The surface this nanobody covers on its target, a YCII-related domain-containing protein, is largely helical, with aromatic and small nonpolar side chains lying among charged ones. The effects described here come from computed structures and computed outcomes, not measurements, and real binding may differ.

Target sequence: MEFVVFYTLREGADRARVLEVYPRHKAYYEAFRAHGGGLLALGPFQTPDPAASSMGLFSSREDAERFIADDPFVLEGLAEPRVLEWNAVRFT

Starting nanobody: EVQLVESGGGVVQPGGSLRLSCVASRIIVSKTPMAWYRQTPGNQRDWLATILTSGITIYADSVKGRFTVSRDNAKNTVYLQMNSLRPEDTALYYCRDPRNKYWGQGTLVTVSS

Residues are numbered sequentially along each chain, not by an antibody scheme. At the start, the binder's CDR2 rests on one stretch of the target: Leu52 against Tyr28, Ile56 against His35, and Ile58 against Ala27 and Tyr28. Framework residues Tyr37 and Trp47 meet the target's Arg24, and CDR1's Pro33 lies against its Asp70. From CDR3, Arg96 and Arg99 form salt bridges with the target's Glu76 and Asp70, respectively. Each trial is compared with the baseline, the leading design at that point.

Trial 1 makes the replacement Pro98Met in CDR3, which is predicted to strengthen binding. The proline only grazes the target's Leu75, whereas the methionine lies against its Arg24. A long, flexible, nonpolar side chain can cover the hydrocarbon stem of an arginine, which may explain the gain, though removing proline also frees the loop's backbone. Met98 enters the baseline.

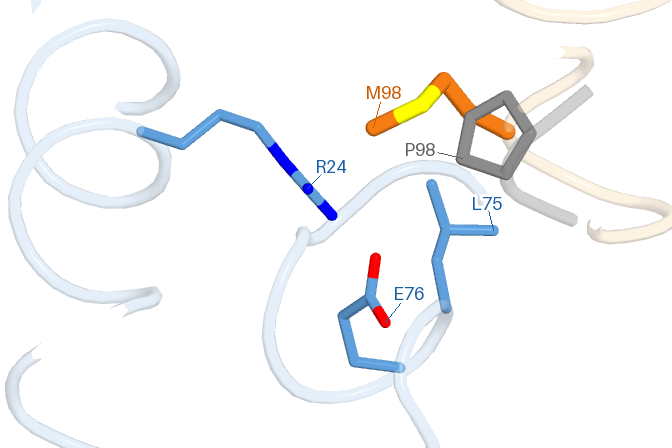
Pro98Met near Arg24, Leu75 and Glu76, with the old side chain in gray, the new one in orange and the target's residues in blue. Dashes in these pictures mark polar contacts in a single prediction; the text follows the consensus of the predictions, so the two can differ.

Trial 2 is Leu52Pro in CDR2, and the predicted loss is large. The leucine's contact with the target's Tyr28 gives way to a proline contact with Asp70. Binder Thr53 also reaches Asp70, and Pro33 takes up the contact with target Leu75 that Arg99 loses. These additions evidently do not compensate for leaving the aromatic ring, or perhaps for the constraint proline puts on the loop.

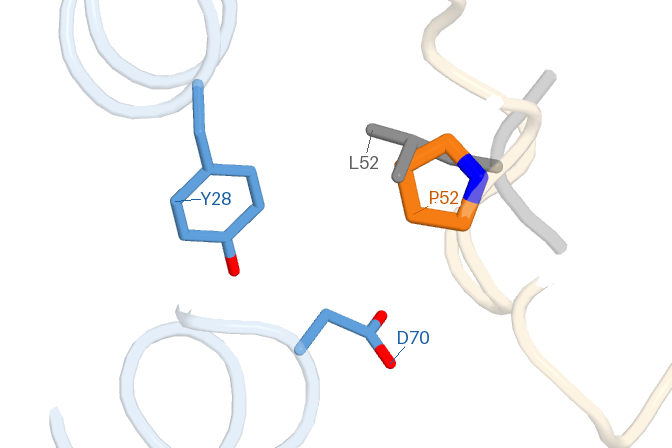
Leu52Pro beside the target's Tyr28 and Asp70.

Trial 3 combines Ile56Tyr in CDR2 with Arg99Glu in CDR3, a pair predicted to be severely damaging. The complex can no longer be modelled reliably, so the new contacts are unknown. In the baseline, Arg99 pairs with the target's Asp70, hydrogen-bonds to the Ala69 backbone and leans on Leu75. A glutamate there would face a carboxylate with its own negative charge, but the bulky tyrosine next to target His35 could also be responsible.

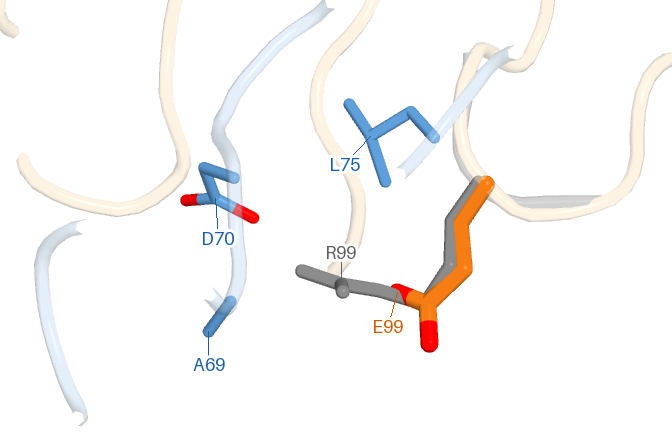
Arg99Glu laid onto the earlier design's pose, with the target's Ala69, Asp70 and Leu75.

In trial 4, Ile56Ala alone is predicted to weaken binding sharply. The alanine still touches the target's His35, while in CDR3, binder Lys101 loses its contact with Glu76. A methyl group buries much less surface than isoleucine, so simply reaching the histidine seems insufficient.

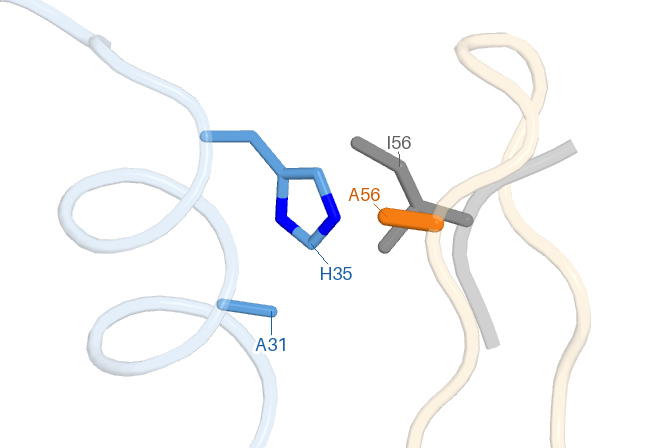
Ile56Ala next to the target's Ala31 and His35.

Trial 5 tests Tyr59Asn in CDR2, which is predicted to be tolerated, with essentially no change. Both side chains only brush the target's Ala27, suggesting that this position lies at the margin of the interface. The baseline keeps Tyr59.

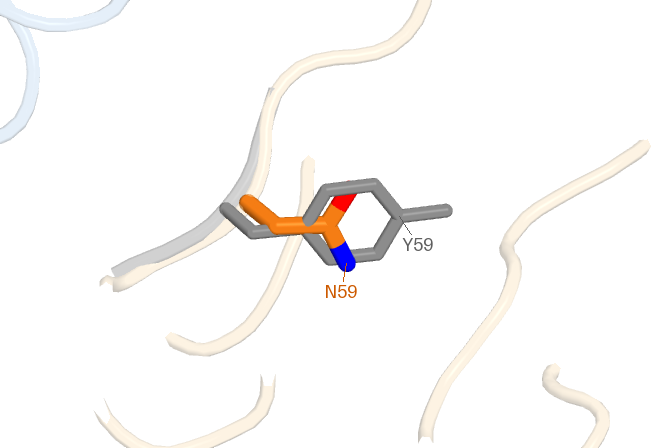
Tyr59Asn, with no target residue close enough to be drawn.

Trial 6 pairs Ile56Val with Arg99Leu, and the predicted effect is strongly negative. Valine stays against the target's His35, with less bulk. Leu99 can form neither the salt bridge to Asp70 nor the hydrogen bond to the Ala69 backbone, and it hardly reaches Leu75. Binder Leu52 picks up a contact with Asp70. Both the smaller side chain and the missing polar bonds are plausible costs, and this trial cannot separate them.

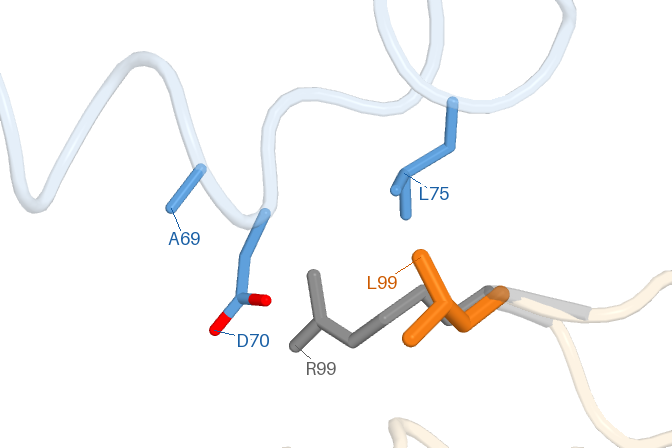
Arg99Leu facing the target's Ala69, Asp70 and Leu75.

Trial 7, Ile58Gly in CDR2, brings a large predicted loss. The isoleucine covers the target's Ala27 and Tyr28, and without it the nanobody has no dependable placement. Glycine removes the whole side chain and loosens the backbone, so this position probably provides a nonpolar support for the interface.

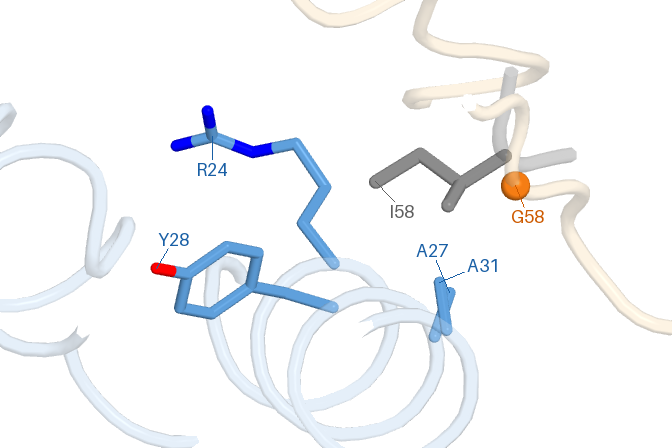
Ile58Gly opposite the target's Arg24, Ala27, Tyr28 and Ala31.

Trial 8 introduces Arg96Asn and Met98Ala in CDR3, together predicted to leave binding about unchanged. Asn96 makes no lasting contact, giving up the salt bridge to the target's Glu76 but also removing a positive charge near Arg24. Ala98 leaves Arg24 and only skims Leu75 and Glu76.

The surrounding contacts shift too. Binder Asn100 hydrogen-bonds to Glu76, Pro33 meets Leu75 and Leu52 meets Asp70, while Arg99 loses its salt bridge and Lys101 lets go of Leu75 and Glu76. Gains and losses may cancel, suggesting that CDR3 has more than one workable arrangement. The baseline retains Arg96 and Met98.

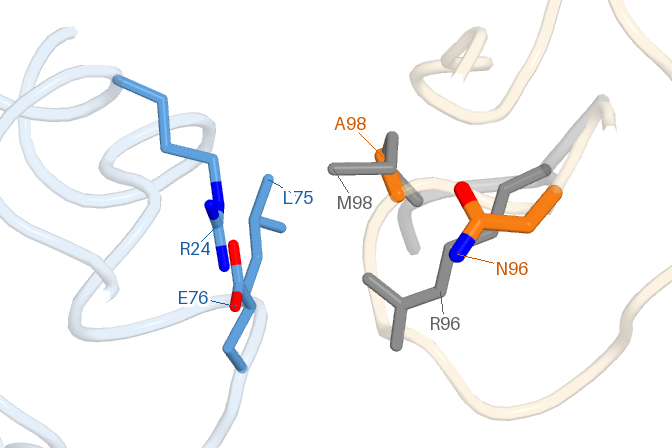
Met98Ala and Arg96Asn near the target's Arg24, Leu75 and Glu76.

In trial 9, Ile56Met and Ile58Ala are jointly predicted to weaken binding. Methionine extends beyond the target's His35 to Tyr28, Ala31 and Phe32, while Ala58 keeps Ala27 but no longer reaches Tyr28. Binder Leu52 gains Asp70, and Lys101 loses Glu76. One reading is that wider coverage from position 56 cannot make up for lost bulk at 58, although neither replacement is tested alone.

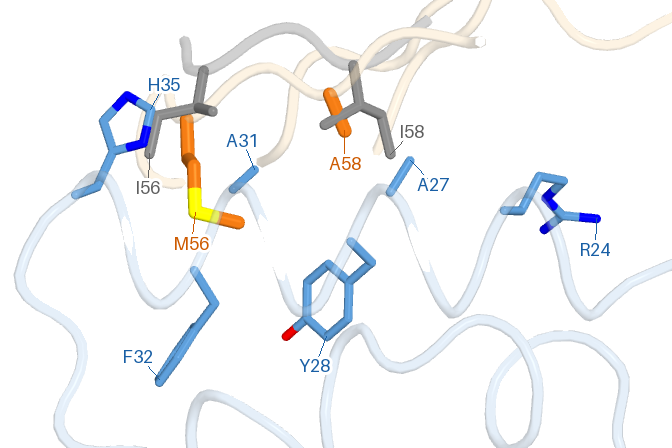
Ile56Met and Ile58Ala along the target's Arg24, Ala27, Tyr28, Ala31, Phe32 and His35.

Trial 10 makes the replacement Ile56Gln, and the predicted effect is negative. Glutamine preserves the contact with the target's His35 and adds hydrogen bonds to that residue and the Ala31 backbone. An amide must shed water to form such bonds, so they may be worth less here than the nonpolar surface of isoleucine.

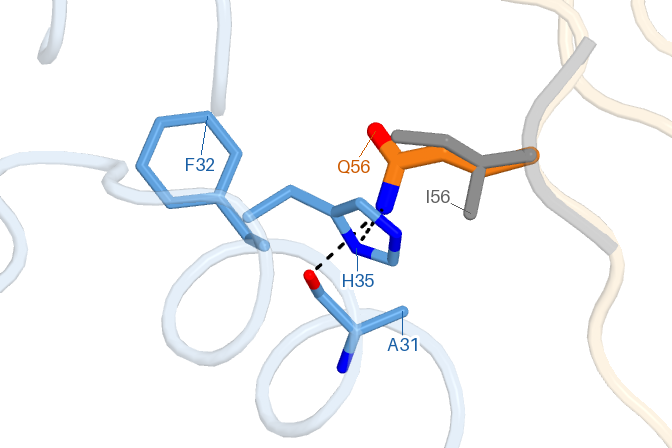
Ile56Gln beside the target's Ala31, Phe32 and His35.

Trial 11 combines Ile56Leu with Ile58Tyr and is predicted to be advantageous. Leucine adds the target's Ala31 to the existing His35 contact. Tyrosine keeps Ala27 and Tyr28 and spreads onto Arg24 and Ala31, while binder Leu52 gains Asp70. The small alanines on this helix plausibly leave room for a broad ring, and both positions now cover more of the target with largely nonpolar surface. The credit belongs to the pair, and both enter the baseline.

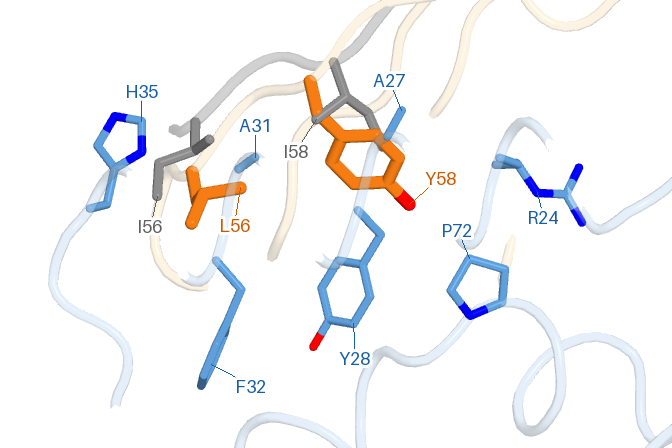
Ile58Tyr and Ile56Leu with the target's Arg24, Ala27, Tyr28, Ala31, Phe32, His35 and Pro72.

Trial 12, Leu52Gly with Tyr58Lys, is predicted to weaken binding greatly. The baseline's Leu52 and Tyr58 both touch the target's Tyr28, and with both replaced the model finds no trustworthy arrangement. Glycine would leave a gap at Tyr28 and Asp70, while lysine would trade a flat ring for a positive charge near Arg24. Either could contribute.

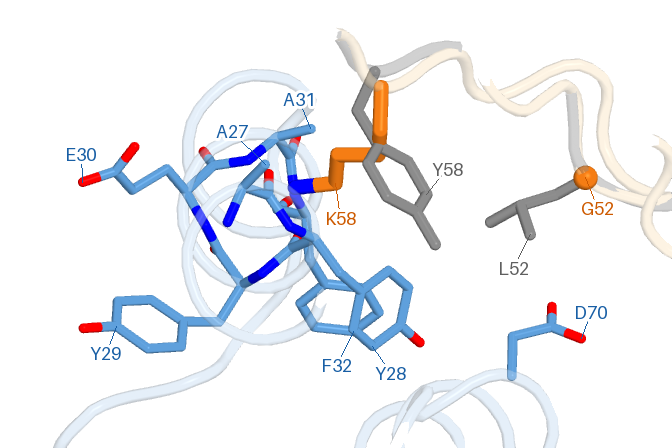
Tyr58Lys and Leu52Gly laid onto the earlier design's pose, with target residues including Ala27, Tyr28, Ala31 and Asp70.

In trial 13, Pro33Glu in CDR1 is predicted to be damaging. The proline makes only glancing contact with the target's Asp70 and Leu75, but glutamate brings a negative charge close to Asp70. Binder Arg99 also loses its hydrogen bond to the Ala69 backbone. Repulsion is the likely cause, so even a lightly engaged position can matter.

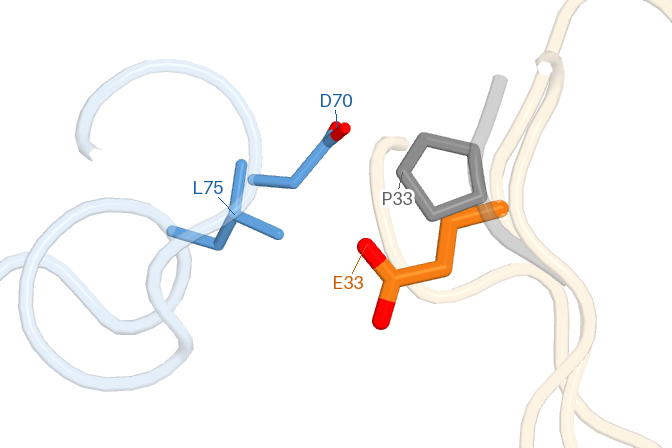
Pro33Glu near the target's Asp70 and Leu75.

Trial 14 joins Leu52Tyr to Tyr58Asp, for a large predicted loss. The binding geometry becomes too uncertain to assign contacts. Aspartate would put a short, charged group where the ring covers the target's Ala27, Tyr28 and Ala31, and tyrosine may be too large for the leucine's place between Tyr28 and Asp70.

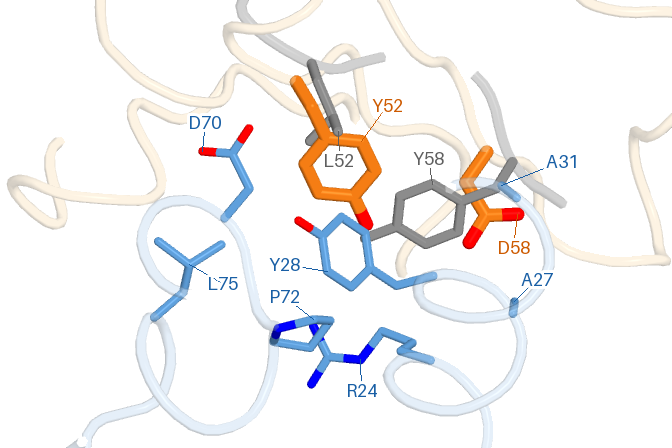
Tyr58Asp and Leu52Tyr with target residues including Arg24, Ala27, Tyr28, Ala31 and Asp70.

Trial 15 tests Pro33Asn with Tyr58Asp, and the predicted effect is strongly negative. Again no reliable complex emerges. Since Pro33 is only lightly engaged and Tyr58Asp is shared with the previous trial, suspicion falls on the aspartate, although it is never isolated. Any attraction to the target's Arg24 appears insufficient to rescue either variant.

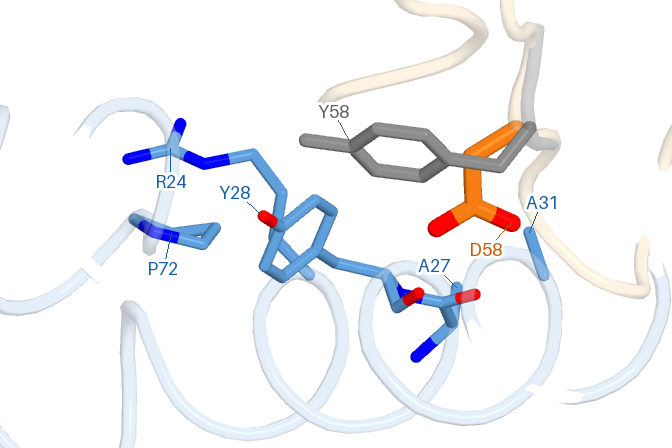
Tyr58Asp laid onto the earlier design's pose, opposite the target's Arg24, Ala27, Tyr28, Ala31 and Pro72.

Trial 16 makes the CDR2 replacements Leu52Thr and Ser54Tyr, yielding a predicted gain. Threonine maintains the leucine's contacts with the target's Tyr28 and Asp70. Where Ser54 has no consistent partner, Tyr54 hydrogen-bonds to Tyr28 and nestles against Tyr28, Phe32, Arg66 and Asp70. Binder Thr53 now hydrogen-bonds to Asp70 through both backbone and side chain, and Pro33 settles against Asp70.

The binder also draws back from the target's Arg24: Tyr37 loses its hydrogen bond, Tyr58 loses its contact, and the positive charge of Arg96 is no longer close by. The new ring probably fills unused space, with the smaller threonine perhaps letting the loop sit closer, but their shares are unresolved. Both enter the baseline.

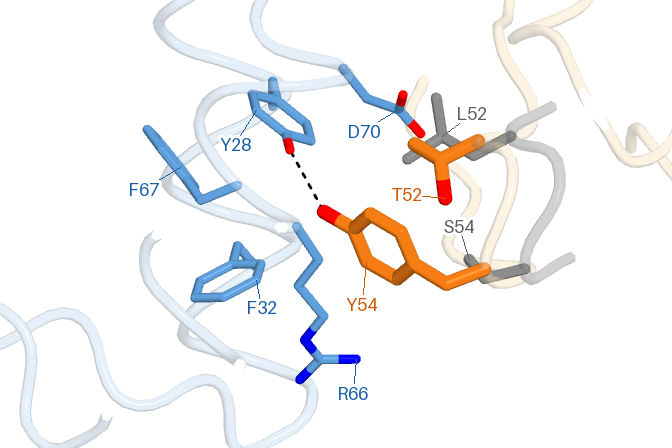
Ser54Tyr and Leu52Thr among the target's Tyr28, Phe32, Arg66, Phe67 and Asp70.

This design is the best overall, carrying Leu52Thr, Ser54Tyr, Ile56Leu, Ile58Tyr and Pro98Met. Its interface is modelled with confidence, and it is predicted to bind much more strongly than the starting nanobody.

Final nanobody: EVQLVESGGGVVQPGGSLRLSCVASRIIVSKTPMAWYRQTPGNQRDWLATITTYGLTYYADSVKGRFTVSRDNAKNTVYLQMNSLRPEDTALYYCRDMRNKYWGQGTLVTVSS

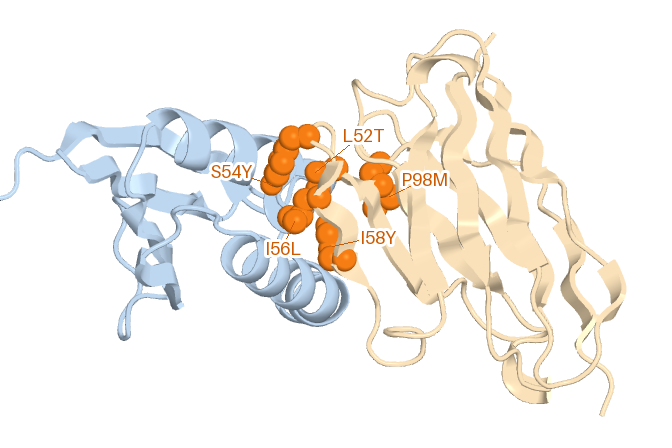
The whole final complex, with the target in pale blue, the binder in pale orange and the side chains that differ from the start as orange spheres.

For this target, the predictions favor a CDR2 that closely covers Tyr28 and the neighbouring Ala27, Ala31, Phe32 and His35. That means a substantial nonpolar side chain at binder position 56, a large hydrophobic or aromatic one at 58, and a compact residue at 52 that still reaches Tyr28, together with an aromatic ring at 54. The favored pairs are Leu56 with Tyr58, and Thr52 with Tyr54.

Around the target's Asp70, the predictions favor hydrogen-bond donors and positive charge, supplied by binder Thr53 and Arg99, although neither is tested alone. Arg96 pairs with the target's Glu76 but appears more negotiable, as does Tyr59. Met98 brings an early predicted gain without remaining a clear contact in the final complex.

The predictions disfavor proline at binder position 52, alanine or glutamine at 56, glycine at 58, and an acidic residue at 33 beside the target's Asp70. On the less direct evidence of paired replacements, charge at 58 and loss of the arginine at 99 are also best avoided.